Substitutions in a nanobody against pathogenesis-related protein 1

The target is pathogenesis-related protein 1 from Moniliophthora, and the binder is a nanobody.

Target sequence: MHLNVFLPLLSLSLALAAPTPRADDSNDSWLKPHNDERANHGAGNLTWSSDLASAAQDWANQCRFQTSDSNYGENVARGSGQFAPKDAVNLWLKDKQDYNSQNPSPSSWTQIVWKSTTQLGCAQAKCPTTNGDNQQDEQTFYVCYYDPAGNVRGAYNNNVQP

Starting nanobody sequence: EVQLLESGGGLVQAGDSLRLSCAASGRSLSKYAMGWFRQAPGKEREFVAAISWNGGRTYYADSVKGRFTISRDNAKNTVYLQMNSLKPEDTAIYYCAAFGALSFEEFTSPADADYWGQGTQVTVSS

The predicted pose of the binder on its target:
Amino acid sequence: MHLNVFLPLLSLSLALAAPTPRADDSNDSWLKPHNDERANHGAGNLTWSSDLASAAQDWANQCRFQTSDSNYGENVARGSGQFAPKDAVNLWLKDKQDYNSQNPSPSSWTQIVWKSTTQLGCAQAKCPTTNGDNQQDEQTFYVCYYDPAGNVRGAYNNNVQP
Amino acid sequence: EVQLLESGGGLVQAGDSLRLSCAASGRSLSKYAMGWFRQAPGKEREFVAAISWNGGRTYYADSVKGRFTISRDNAKNTVYLQMNSLKPEDTAIYYCAAFGALSFEEFTSPADADYWGQGTQVTVSS
């Protein structure tokens, strides 16, 4: 039996997963940091997929701060405050320093530079959270989908140039 | 959904070692960064250690650096905390936590954890 919810529902303003203004959500805000990194690592440019972006938005709106069980490649991030798509990509790029071509393993970075991946679609959502004292807070959940998926076992040497 | 269960706590003397384990069920831990937090009586839950999902990056609170080591065995779906040179100040309930997304806070905030274990007591007597 759950709490009495006659807290008249918090106005939807904090629970809404409304997208940010489209100018900063544009394909270029996500594509450029991906493609800049790919160029440094011998991978061709990704192109935007509105189908992947729509799927990413649907997952982001669920506010479940983890990867989905989709067959796409996937990177996710979260944080309080206002971070741009570039900042989420930079967070994922930190895994580059852990890459070892003699014993490769999957990471957020290996998906970004995966040569055979051709399409990108990303989204973000504002999600209510609780802190450790059960107080309400808000974080942004960032989701990118990649197709074809990277991080395939046995294929790192062909798809990841260090 | 992920279920986390800690074990390995107990009563020890200062200077002793303990190894805590955190076994998971539901989803593979390879999809999660993992951490250990602790809570002493009357205090807030505080960060102890964290490890990235592939084990390539580890993070430690200053108070435990050099004494504690976090590790993971994704094949066993388990995370460990090796605690050496224990002090009475390490007395706390130790909680395992899972993080489903990379965080700008680098896994040091309890608010970013998505799943928690129920905790295991560690008591260090002088």
């Amino acid at each position: 039996m759950h709490l009495n919810v006659f807290l008249p529902l918090l106005s939807l303003s904090l629970a809404l997963a409304a997208p940010t203004p489209r100018a900063d959500d544009s394909n270029d805000s996500w594509l450029k940091p991906h493609n800049d990194e790919r160029a440094n690592h011998g991978a061709g440019n990704l192109t935007w997929s509105s189908d992947l972006a729509s799927a990413a938005q649907d997952w982001a709106n669920q506010c479940r701060f983890q990867t989905s069980d989709s067959n796409y490649g996937e990177n996710v991030a979260r944080g309080s405050g206002q971070f741009a798509p570039k900042d989420a990509v930079n967070l994922w790029l930190k895994d580059k320093q852990d890459y070892n071509s003699q014993n490769p393993s999957p990471s957020s970075w290996t998906q970004i530079v995966w040569k055979s991946t051709t399409q990108l679609g990303c989204a973000q959502a504002k999600c209510p959270t609780t802190n450790g004292d059960n107080q309400q807070d808000e974080q942004t959940f960032y989701v990118c989908y990649y197709d074809p998926a990277g991080n395939v076992r046995g294929a790192y040497n062909n798809n990841v140039q260090p | 959904e992920v279920q986390l269960l800690e074990s390995g706590g107990g009563l020890v003397q200062a200077g002793d070692s303990l190894r805590l384990s955190c076994a998971a069920s539901g989803r593979s831990l390879s999809k999660y960064a993992m951490g250990w937090f602790r809570q002493a009586p009357g205090k807030e839950r505080e960060f102890v250690a964290a490890i990235s999902w592939n084990g390539g990056r580890t993070y430690y609170a200053d108070s435990v650096k050099g004494r504690f080591t976090i590790s993971r065995d994704n094949a066993k779906n388990t995370v460990y905390l090796q605690m050496n040179s224990l002090k009475p100040e390490d007395t706390a309930i130790y909680y395992c936590a899972a993080f489903g997304a990379l965080s700008f806070e680098e896994f040091t905030s309890p608010a970013d954890a998505d799943y928690w274990g129920q905790g295991t007591q560690v008591t260090v007597s002088s």

Both the structures and the binding outcomes described here are inferred by computation; none of them has been observed in an experiment.

1. Numbering each chain sequentially from its first residue, what happens when two CDR3 positions of the nanobody become tyrosine together, G to Y at position 100 and D to Y at position 114? This variant is predicted to bind far more weakly than the starting design, which remains the running best. Before the change, G100 sits lightly against the target's F65, Q66, T67 and V76, and D114 forms a salt bridge with the target's R78. The model gives no trustworthy placement for the variant, so its new contacts cannot be described. Tyrosine has no negative charge to offer R78, which may be part of the cause, but the two substitutions are not separated.

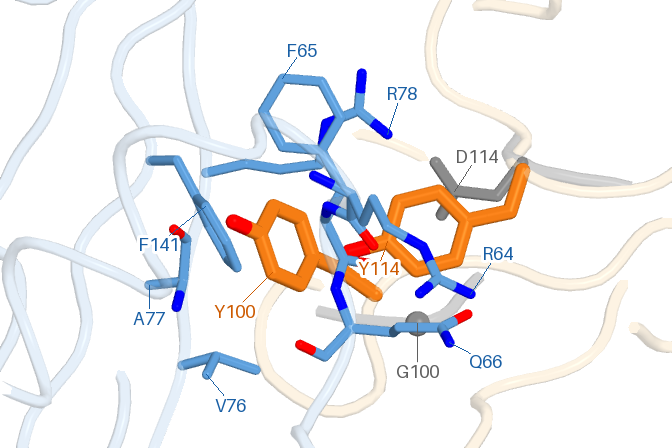
Close-up of G100Y and D114Y laid onto the earlier design's pose, with the old side chains gray, the new ones orange, and the target's R64, F65, Q66, V76, A77, R78 and F141 blue. Here and below, any dashes link polar atoms that lie close in one sampled model; a bond that most other predictions lack is treated as absent in the text.

2. In CDR2, what does N to T at position 54 do? By the model, this variant is much more likely to bind, and it becomes the running best. N54 makes only slight contact with the target's S105, P106 and S107. T54 instead rests against D95, D98 and S107 of the target and hydrogen-bonds to D98. Threonine has both a methyl group and a hydroxyl, so it can plausibly serve the packing and the hydrogen bond at once.

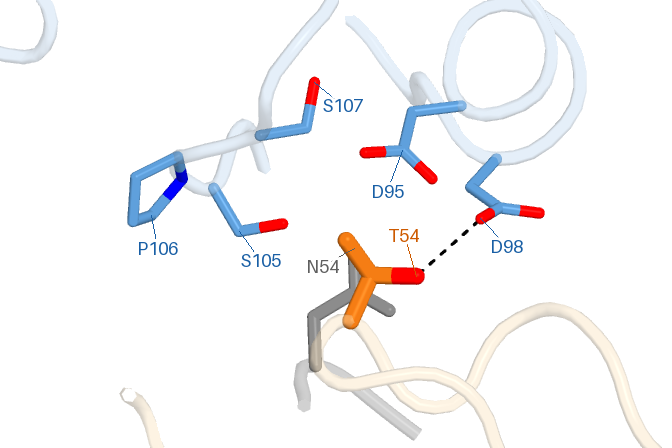
Close-up of N54T, with the target's D95, D98, S105, P106 and S107.

3. With T54 in place, what follows from Y to F at position 32 in CDR1 combined with F to R at position 104 in CDR3? The pair is predicted to strengthen binding, and both substitutions are carried forward. F32 gives up a hydrogen bond to the target's Q66 but still lies against that residue. F104 had broad contact with the target's R78, G79, F83, D87, A88, L91 and Y142; R104 keeps only F83 and adds a side-chain hydrogen bond to the backbone of Q82. Nearby, the binder's R27 gains a hydrogen bond to Q66, and S103 now touches R78. Arginine's polar group can make a hydrogen bond that phenylalanine's side chain cannot, which may offset the lost packing, though the model does not show which substitution helps.

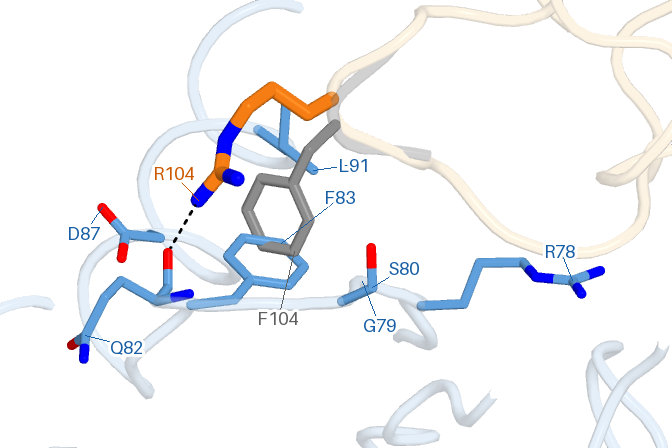
Close-up of F104R, with the target's R78, G79, S80, Q82, F83, D87 and L91.

4. What if three contact residues change at once: R to S at position 57 in CDR2, with D to S at position 114 and Y to L at position 115 in CDR3? The triple variant is expected to hurt binding severely, so the running best is unchanged. R57 forms salt bridges with the target's D95 and D98 and lies along K94 and Q97. D114 pairs with the target's R78, while Y115 hydrogen-bonds to Q66 and rests on it. No reliable pose is available for the replacements. Two charged residues give way to neutral serines, a likely source of trouble, but the shares of the three cannot be told apart.

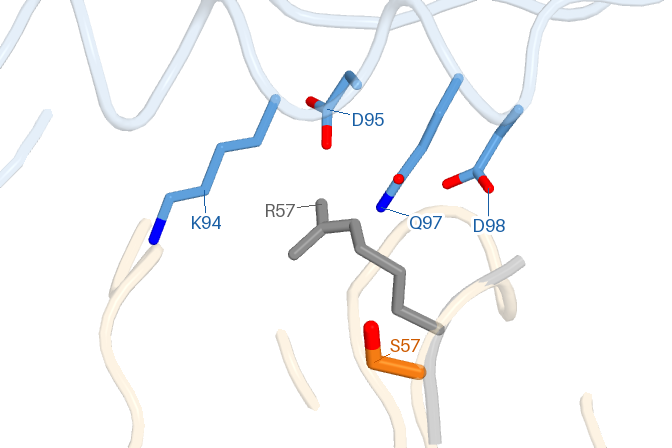
Close-up of R57S, with the target's K94, D95, Q97 and D98.

5. How does the binder respond to A to T at position 101 in CDR3, a modest increase in size? It is predicted to bind less well, and A101 stays. A101 pairs backbone to backbone with the target's F65 and nestles against F65, V76, A77 and R78. T101 keeps all four of those side-by-side contacts and adds F141, yet the backbone pairing with F65 is gone. The bulkier side chain may hold the two backbones slightly too far apart.

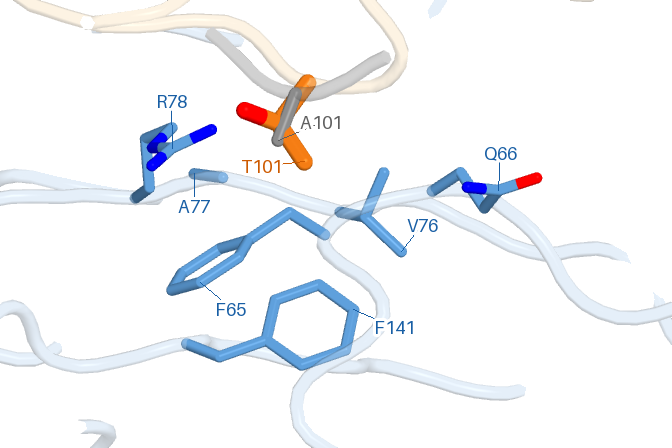
Close-up of A101T, with the target's F65, Q66, V76, A77, R78 and F141.

6. What does reversing a charge do, with E to R at position 106 in CDR3? The model rates this variant far less likely to bind, and the running best keeps E106. That glutamate forms a salt bridge with the target's K94 and lies against it. The arginine has no dependable modelled position, but the chemistry offers a simple inference: a positive side chain would repel K94 where a negative one attracts it.

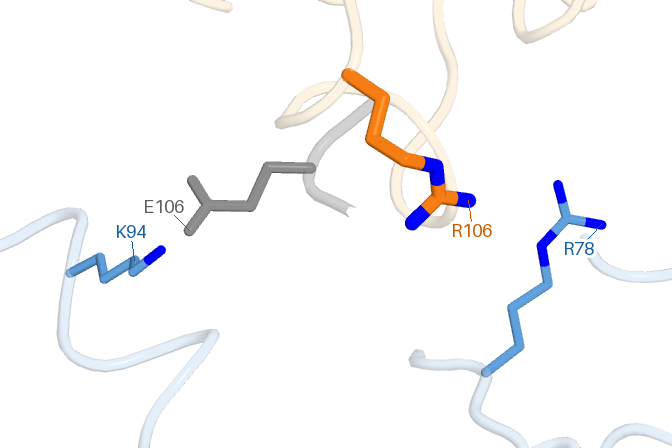
Close-up of E106R, with the target's R78 and K94.

7. Two more CDR3 positions change together, A to L at 101 and S to E at 103; what is the result? Binding is predicted to weaken greatly, and neither substitution is kept. A101 pairs with the backbone of the target's F65 and fits against F65, V76, A77 and R78, while S103 touches R78. The variant's own contacts cannot be read with any confidence. A glutamate near R78 should be favorable by charge alone, so charge does not explain the loss. Leucine's extra size at position 101 is one possible cause, in keeping with the poorer result for threonine there.

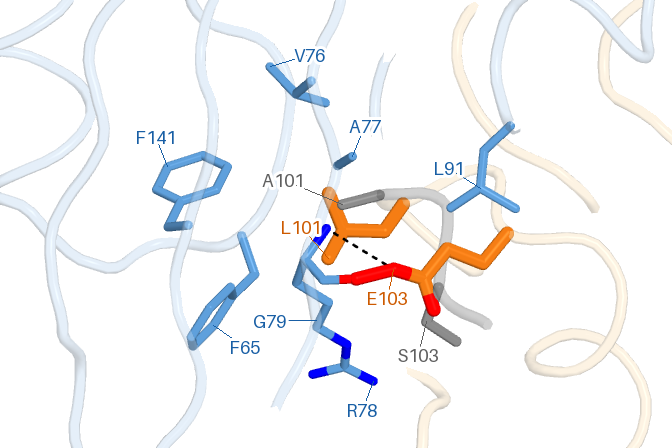
Close-up of A101L and S103E, with the target's F65, V76, A77, R78, G79, L91 and F141.

8. What happens if position 100 in CDR3 changes alone, from G to L? This variant is expected to bind far worse, leaving the running best as it was. G100 makes only faint contact with the target's F65, Q66, T67 and V76, and the model cannot settle on a placement for L100. Because nothing else changes, the loss belongs to this substitution. A likely reason is that a bulky side chain does not fit where glycine brings the loop close to the target.

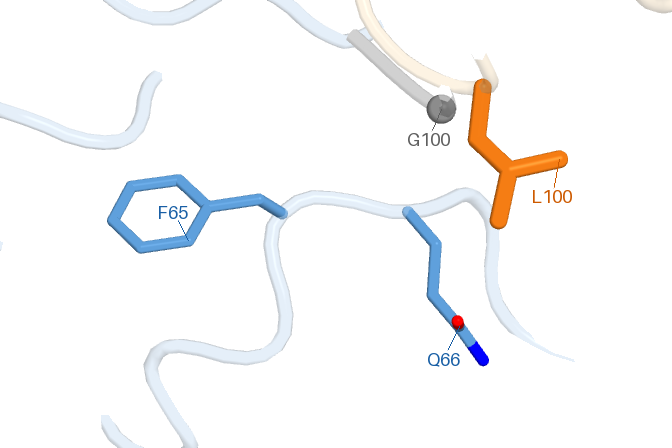
Close-up of G100L, with the target's F65 and Q66.

9. Does a smaller residue fare differently at that position, with G to S at 100 joined by S to M at 103? The pair is again predicted to be far weaker, and the running best stands. G100 lies close to the target's F65, Q66, T67 and V76, and S103 rests against R78; what replaces those contacts is not reliably modelled. Both substitutions add size, which may be the problem, but the result does not say whether serine at 100 would be tolerated by itself.

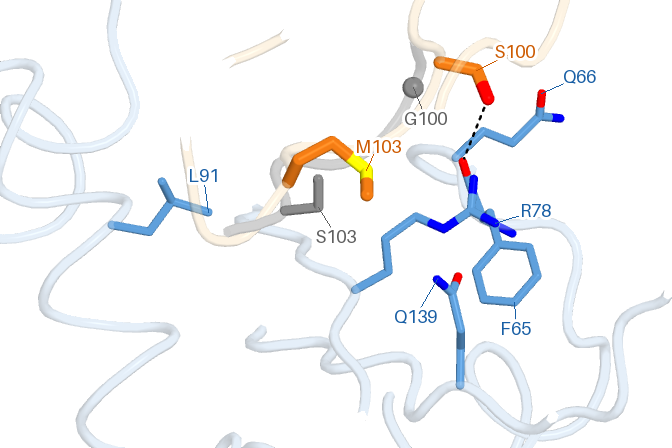
Close-up of G100S and S103M, with the target's F65, Q66, R78, L91 and Q139.

10. In CDR2, what do S to H at position 52 and G to L at position 56 bring? Predicted binding is essentially unchanged, and the running best is retained. S52 and G56 both make only marginal contact with the target's D98. H52 gains a hydrogen bond to D95, and L56 lies against D98. Meanwhile the binder's W53, itself unaltered, loses its hydrogen bond to D95 and its contacts with S107 and S108. The new contacts seem to be paid for by the old ones, which would fit a level result.

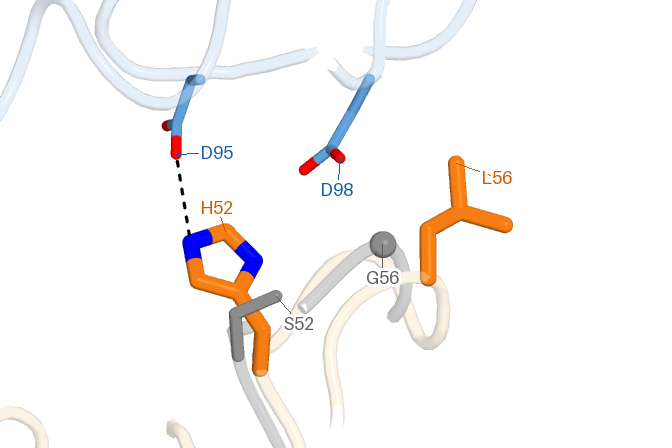
Close-up of S52H and G56L, with the target's D95 and D98.

11. Near the end of CDR3, what is the effect of D to P at position 112 with Y to I at position 115? This variant is predicted to bind less well, so D112 and Y115 remain. D112 uses its backbone to hydrogen-bond to the target's R78, and it also forms a salt bridge with R78 and a hydrogen bond to Q139. P112 retains only the backbone bond. Y115 hydrogen-bonds to Q66 and lies on it, whereas I115 scarcely meets it. Neither new side chain can replace the lost polar contacts, a plausible reason for the decline, though the two effects are not separated.

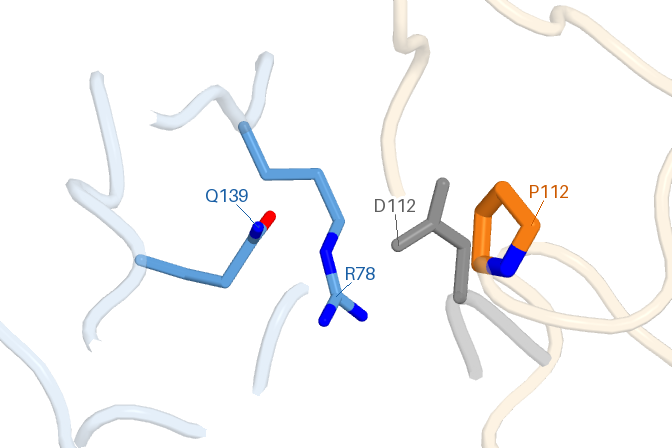
Close-up of D112P, with the target's R78 and Q139.

12. What if position 54 goes from T to N and position 104 from R to F, restoring both starting residues, while position 102 in CDR3 goes from L to F? The model expects a large loss of binding, and none of the three is adopted. N54 loses the hydrogen bond to the target's D98 and the closer contacts with D95, D98 and S107. F102 still meets W92 but gives up L91 and the backbone pairing with R78. F104 finds no lasting contact, where R104 had reached F83 and the backbone of Q82. W53, R57 and S103 of the binder each lose a contact as well. The loss of polar contacts at 54 and 104 may matter, but no single substitution can be blamed.

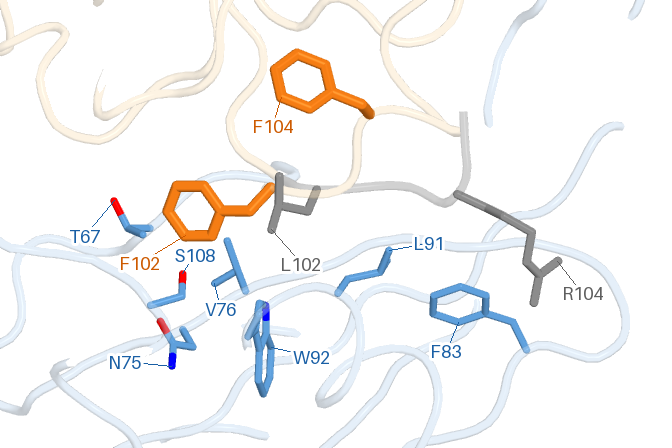
Close-up of L102F and R104F, with the target's T67, N75, V76, F83, L91, W92 and S108.

13. What results from D to Y at position 114 beside Y to R at position 115? Binding is predicted to be far weaker, and the running best does not change. Y114 takes over the hydrogen bond to the target's Q66 and the contact with it that Y115 used to provide, while R115 has no steady partner. The salt bridge from D114 to R78 disappears, as does the contact between the binder's L102 and the target's W92. Since the Q66 contacts survive, the missing negative charge opposite R78 is a reasonable suspect.

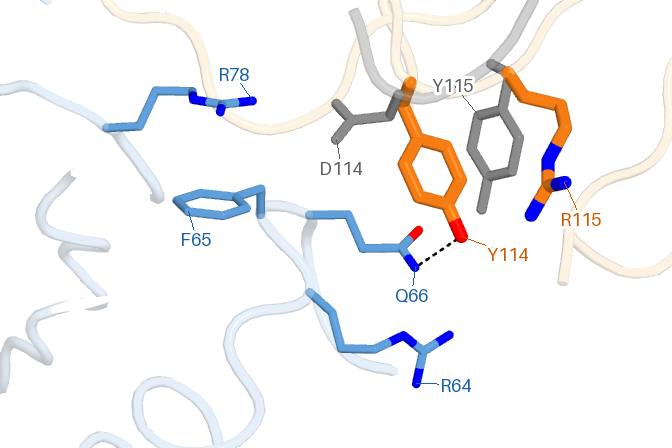
Close-up of D114Y and Y115R, with the target's R64, F65, Q66 and R78.

14. What do two more polar CDR3 residues do, L to Q at position 102 and A to D at position 111? Together they are predicted to strengthen binding, and both enter the running best. Q102 keeps the backbone pairing with the target's R78 and the contacts with L91 and W92, and adds backbone pairing with V76. A111 had only grazed R78; D111 lies against N131 and its side chain hydrogen-bonds to the backbone of G132. R104 also gains a hydrogen bond to the backbone of S80, while W53 and T54 lose some contact with S107 and S108. Aspartate can form a side-chain hydrogen bond that alanine cannot, which may contribute, but the benefit is shared between two untested halves.

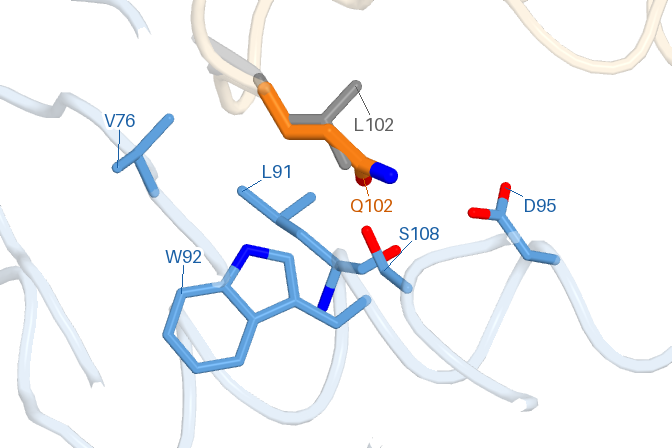
Close-up of L102Q, with the target's V76, L91, W92, D95 and S108.

15. At position 103 in CDR3, what does S to T do alone? It is expected to weaken binding, and S103 is retained. S103 has slight contact with the target's R78 and L91; T103 presses more firmly on R78. Elsewhere, W53 loses its hydrogen bond to D95, D112 loses some contact with R78, and D114 loses contact with F65. The local gain is outweighed in the prediction, though the contacts do not show why one added methyl group should have such distant effects.

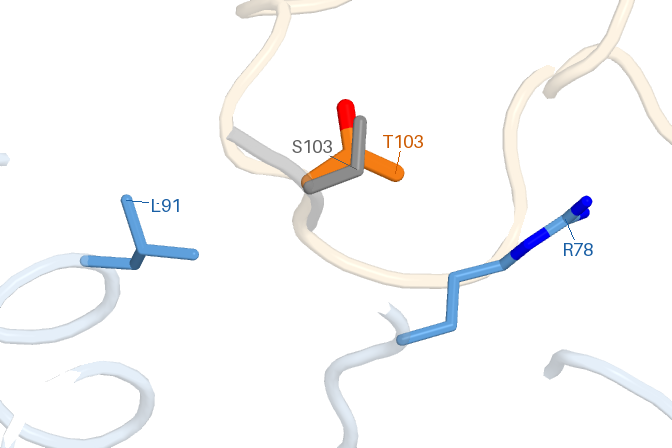
Close-up of S103T, with the target's R78 and L91.

16. What if that S to T at position 103 is combined with L to V at position 29 in CDR1 and R to F at position 104? The triple variant is predicted to bind far worse, and the running best holds. Position 29 has no steady contact with the target before or after. T103 again rests on R78. F104 touches F83, D87 and L91 but loses R104's hydrogen bonds to the backbones of S80 and Q82. W53 loses its hydrogen bond to D95, and D112 its salt bridge with R78. Phenylalanine's side chain cannot replace the hydrogen bonds of arginine, a possible contributor alongside the threonine already linked to weaker predictions.

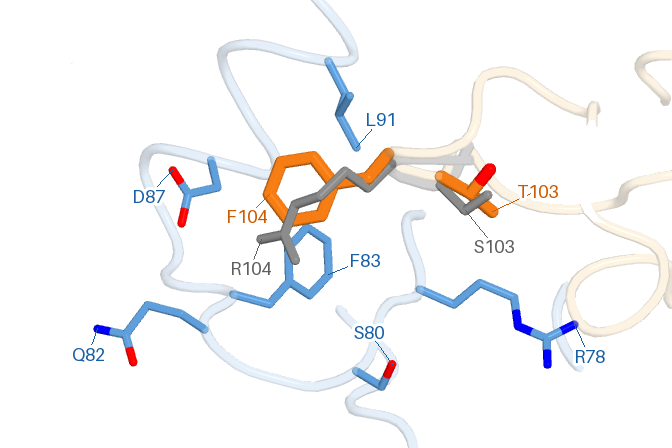
Close-up of S103T and R104F, with the target's R78, S80, Q82, F83, D87 and L91.

17. What happens when L to V at position 29 is instead joined by F to Y at position 107 and S to D at position 109, both in CDR3? By the model, this variant is more likely to bind, and all three substitutions are carried forward. None of the three positions has a steady contact with the target, before or after. Elsewhere, W53 gains contact with P106 and S107, and T54 with S107, while R104 loses its hydrogen bond to the backbone of S80 and E106 touches K94 less closely. These mixed shifts do not clearly explain the improvement, and no one substitution can claim it.

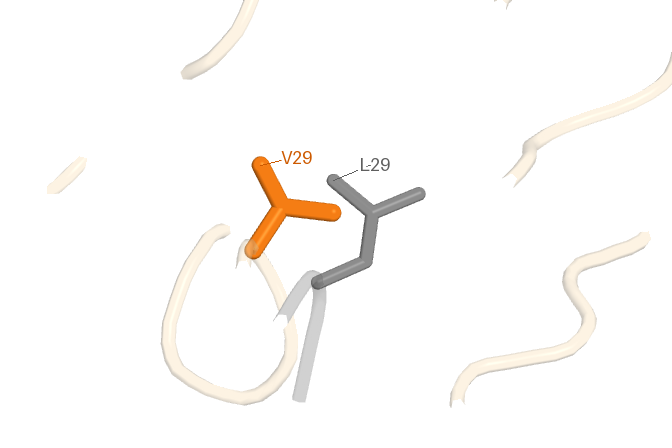
Close-up of L29V, where no target residue is close enough to be drawn.

This last variant is the overall best, and it is predicted to bind far better than the starting design. It carries eight substitutions: L29V, Y32F, N54T, L102Q, F104R, F107Y, S109D and A111D.

Final nanobody sequence: EVQLLESGGGLVQAGDSLRLSCAASGRSVSKFAMGWFRQAPGKEREFVAAISWTGGRTYYADSVKGRFTISRDNAKNTVYLQMNSLKPEDTAIYYCAAFGAQSREEYTDPDDADYWGQGTQVTVSS

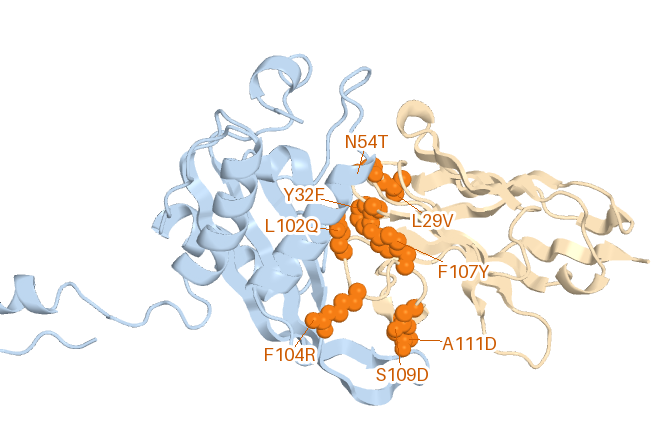
The whole final complex, with the target pale blue, the binder pale orange, and the side chains that differ from the start shown as orange spheres.

What does this target want from a binder? The predictions favor matching its charges. The target's D95 and D98 call for a positive side chain, supplied by R57, and T54 beside it adds a small side chain that both packs and hydrogen-bonds. K94 calls for a negative one, E106, and reversing that charge is predicted to be very costly. R78 is met by D112 and D114, and every variant that removes either acid is predicted to be worse, although always with other changes present.

Close to the target's F65, small residues are favored. G100 should stay glycine: leucine alone is strongly disfavored, while tyrosine and serine fail only in combinations. A101 should stay alanine, since threonine alone costs the backbone pairing with F65. S103 is also best left as serine, with threonine alone predicted to be worse.

Around the target's Q66, the predictions favor an aromatic F32 and a Y115 that can also hydrogen-bond, with R27 nearby reaching Q66, T67 and D69. At positions 102, 104 and 111, the polar Q102, R104 and D111 belong to the best design, but each arrived with a partner, so their separate worth is unproven. Phenylalanine at 104 is best avoided, with the same caution. The gain from positions 29, 107 and 109 is a reminder that residues away from the interface can matter in a prediction without the contacts showing why.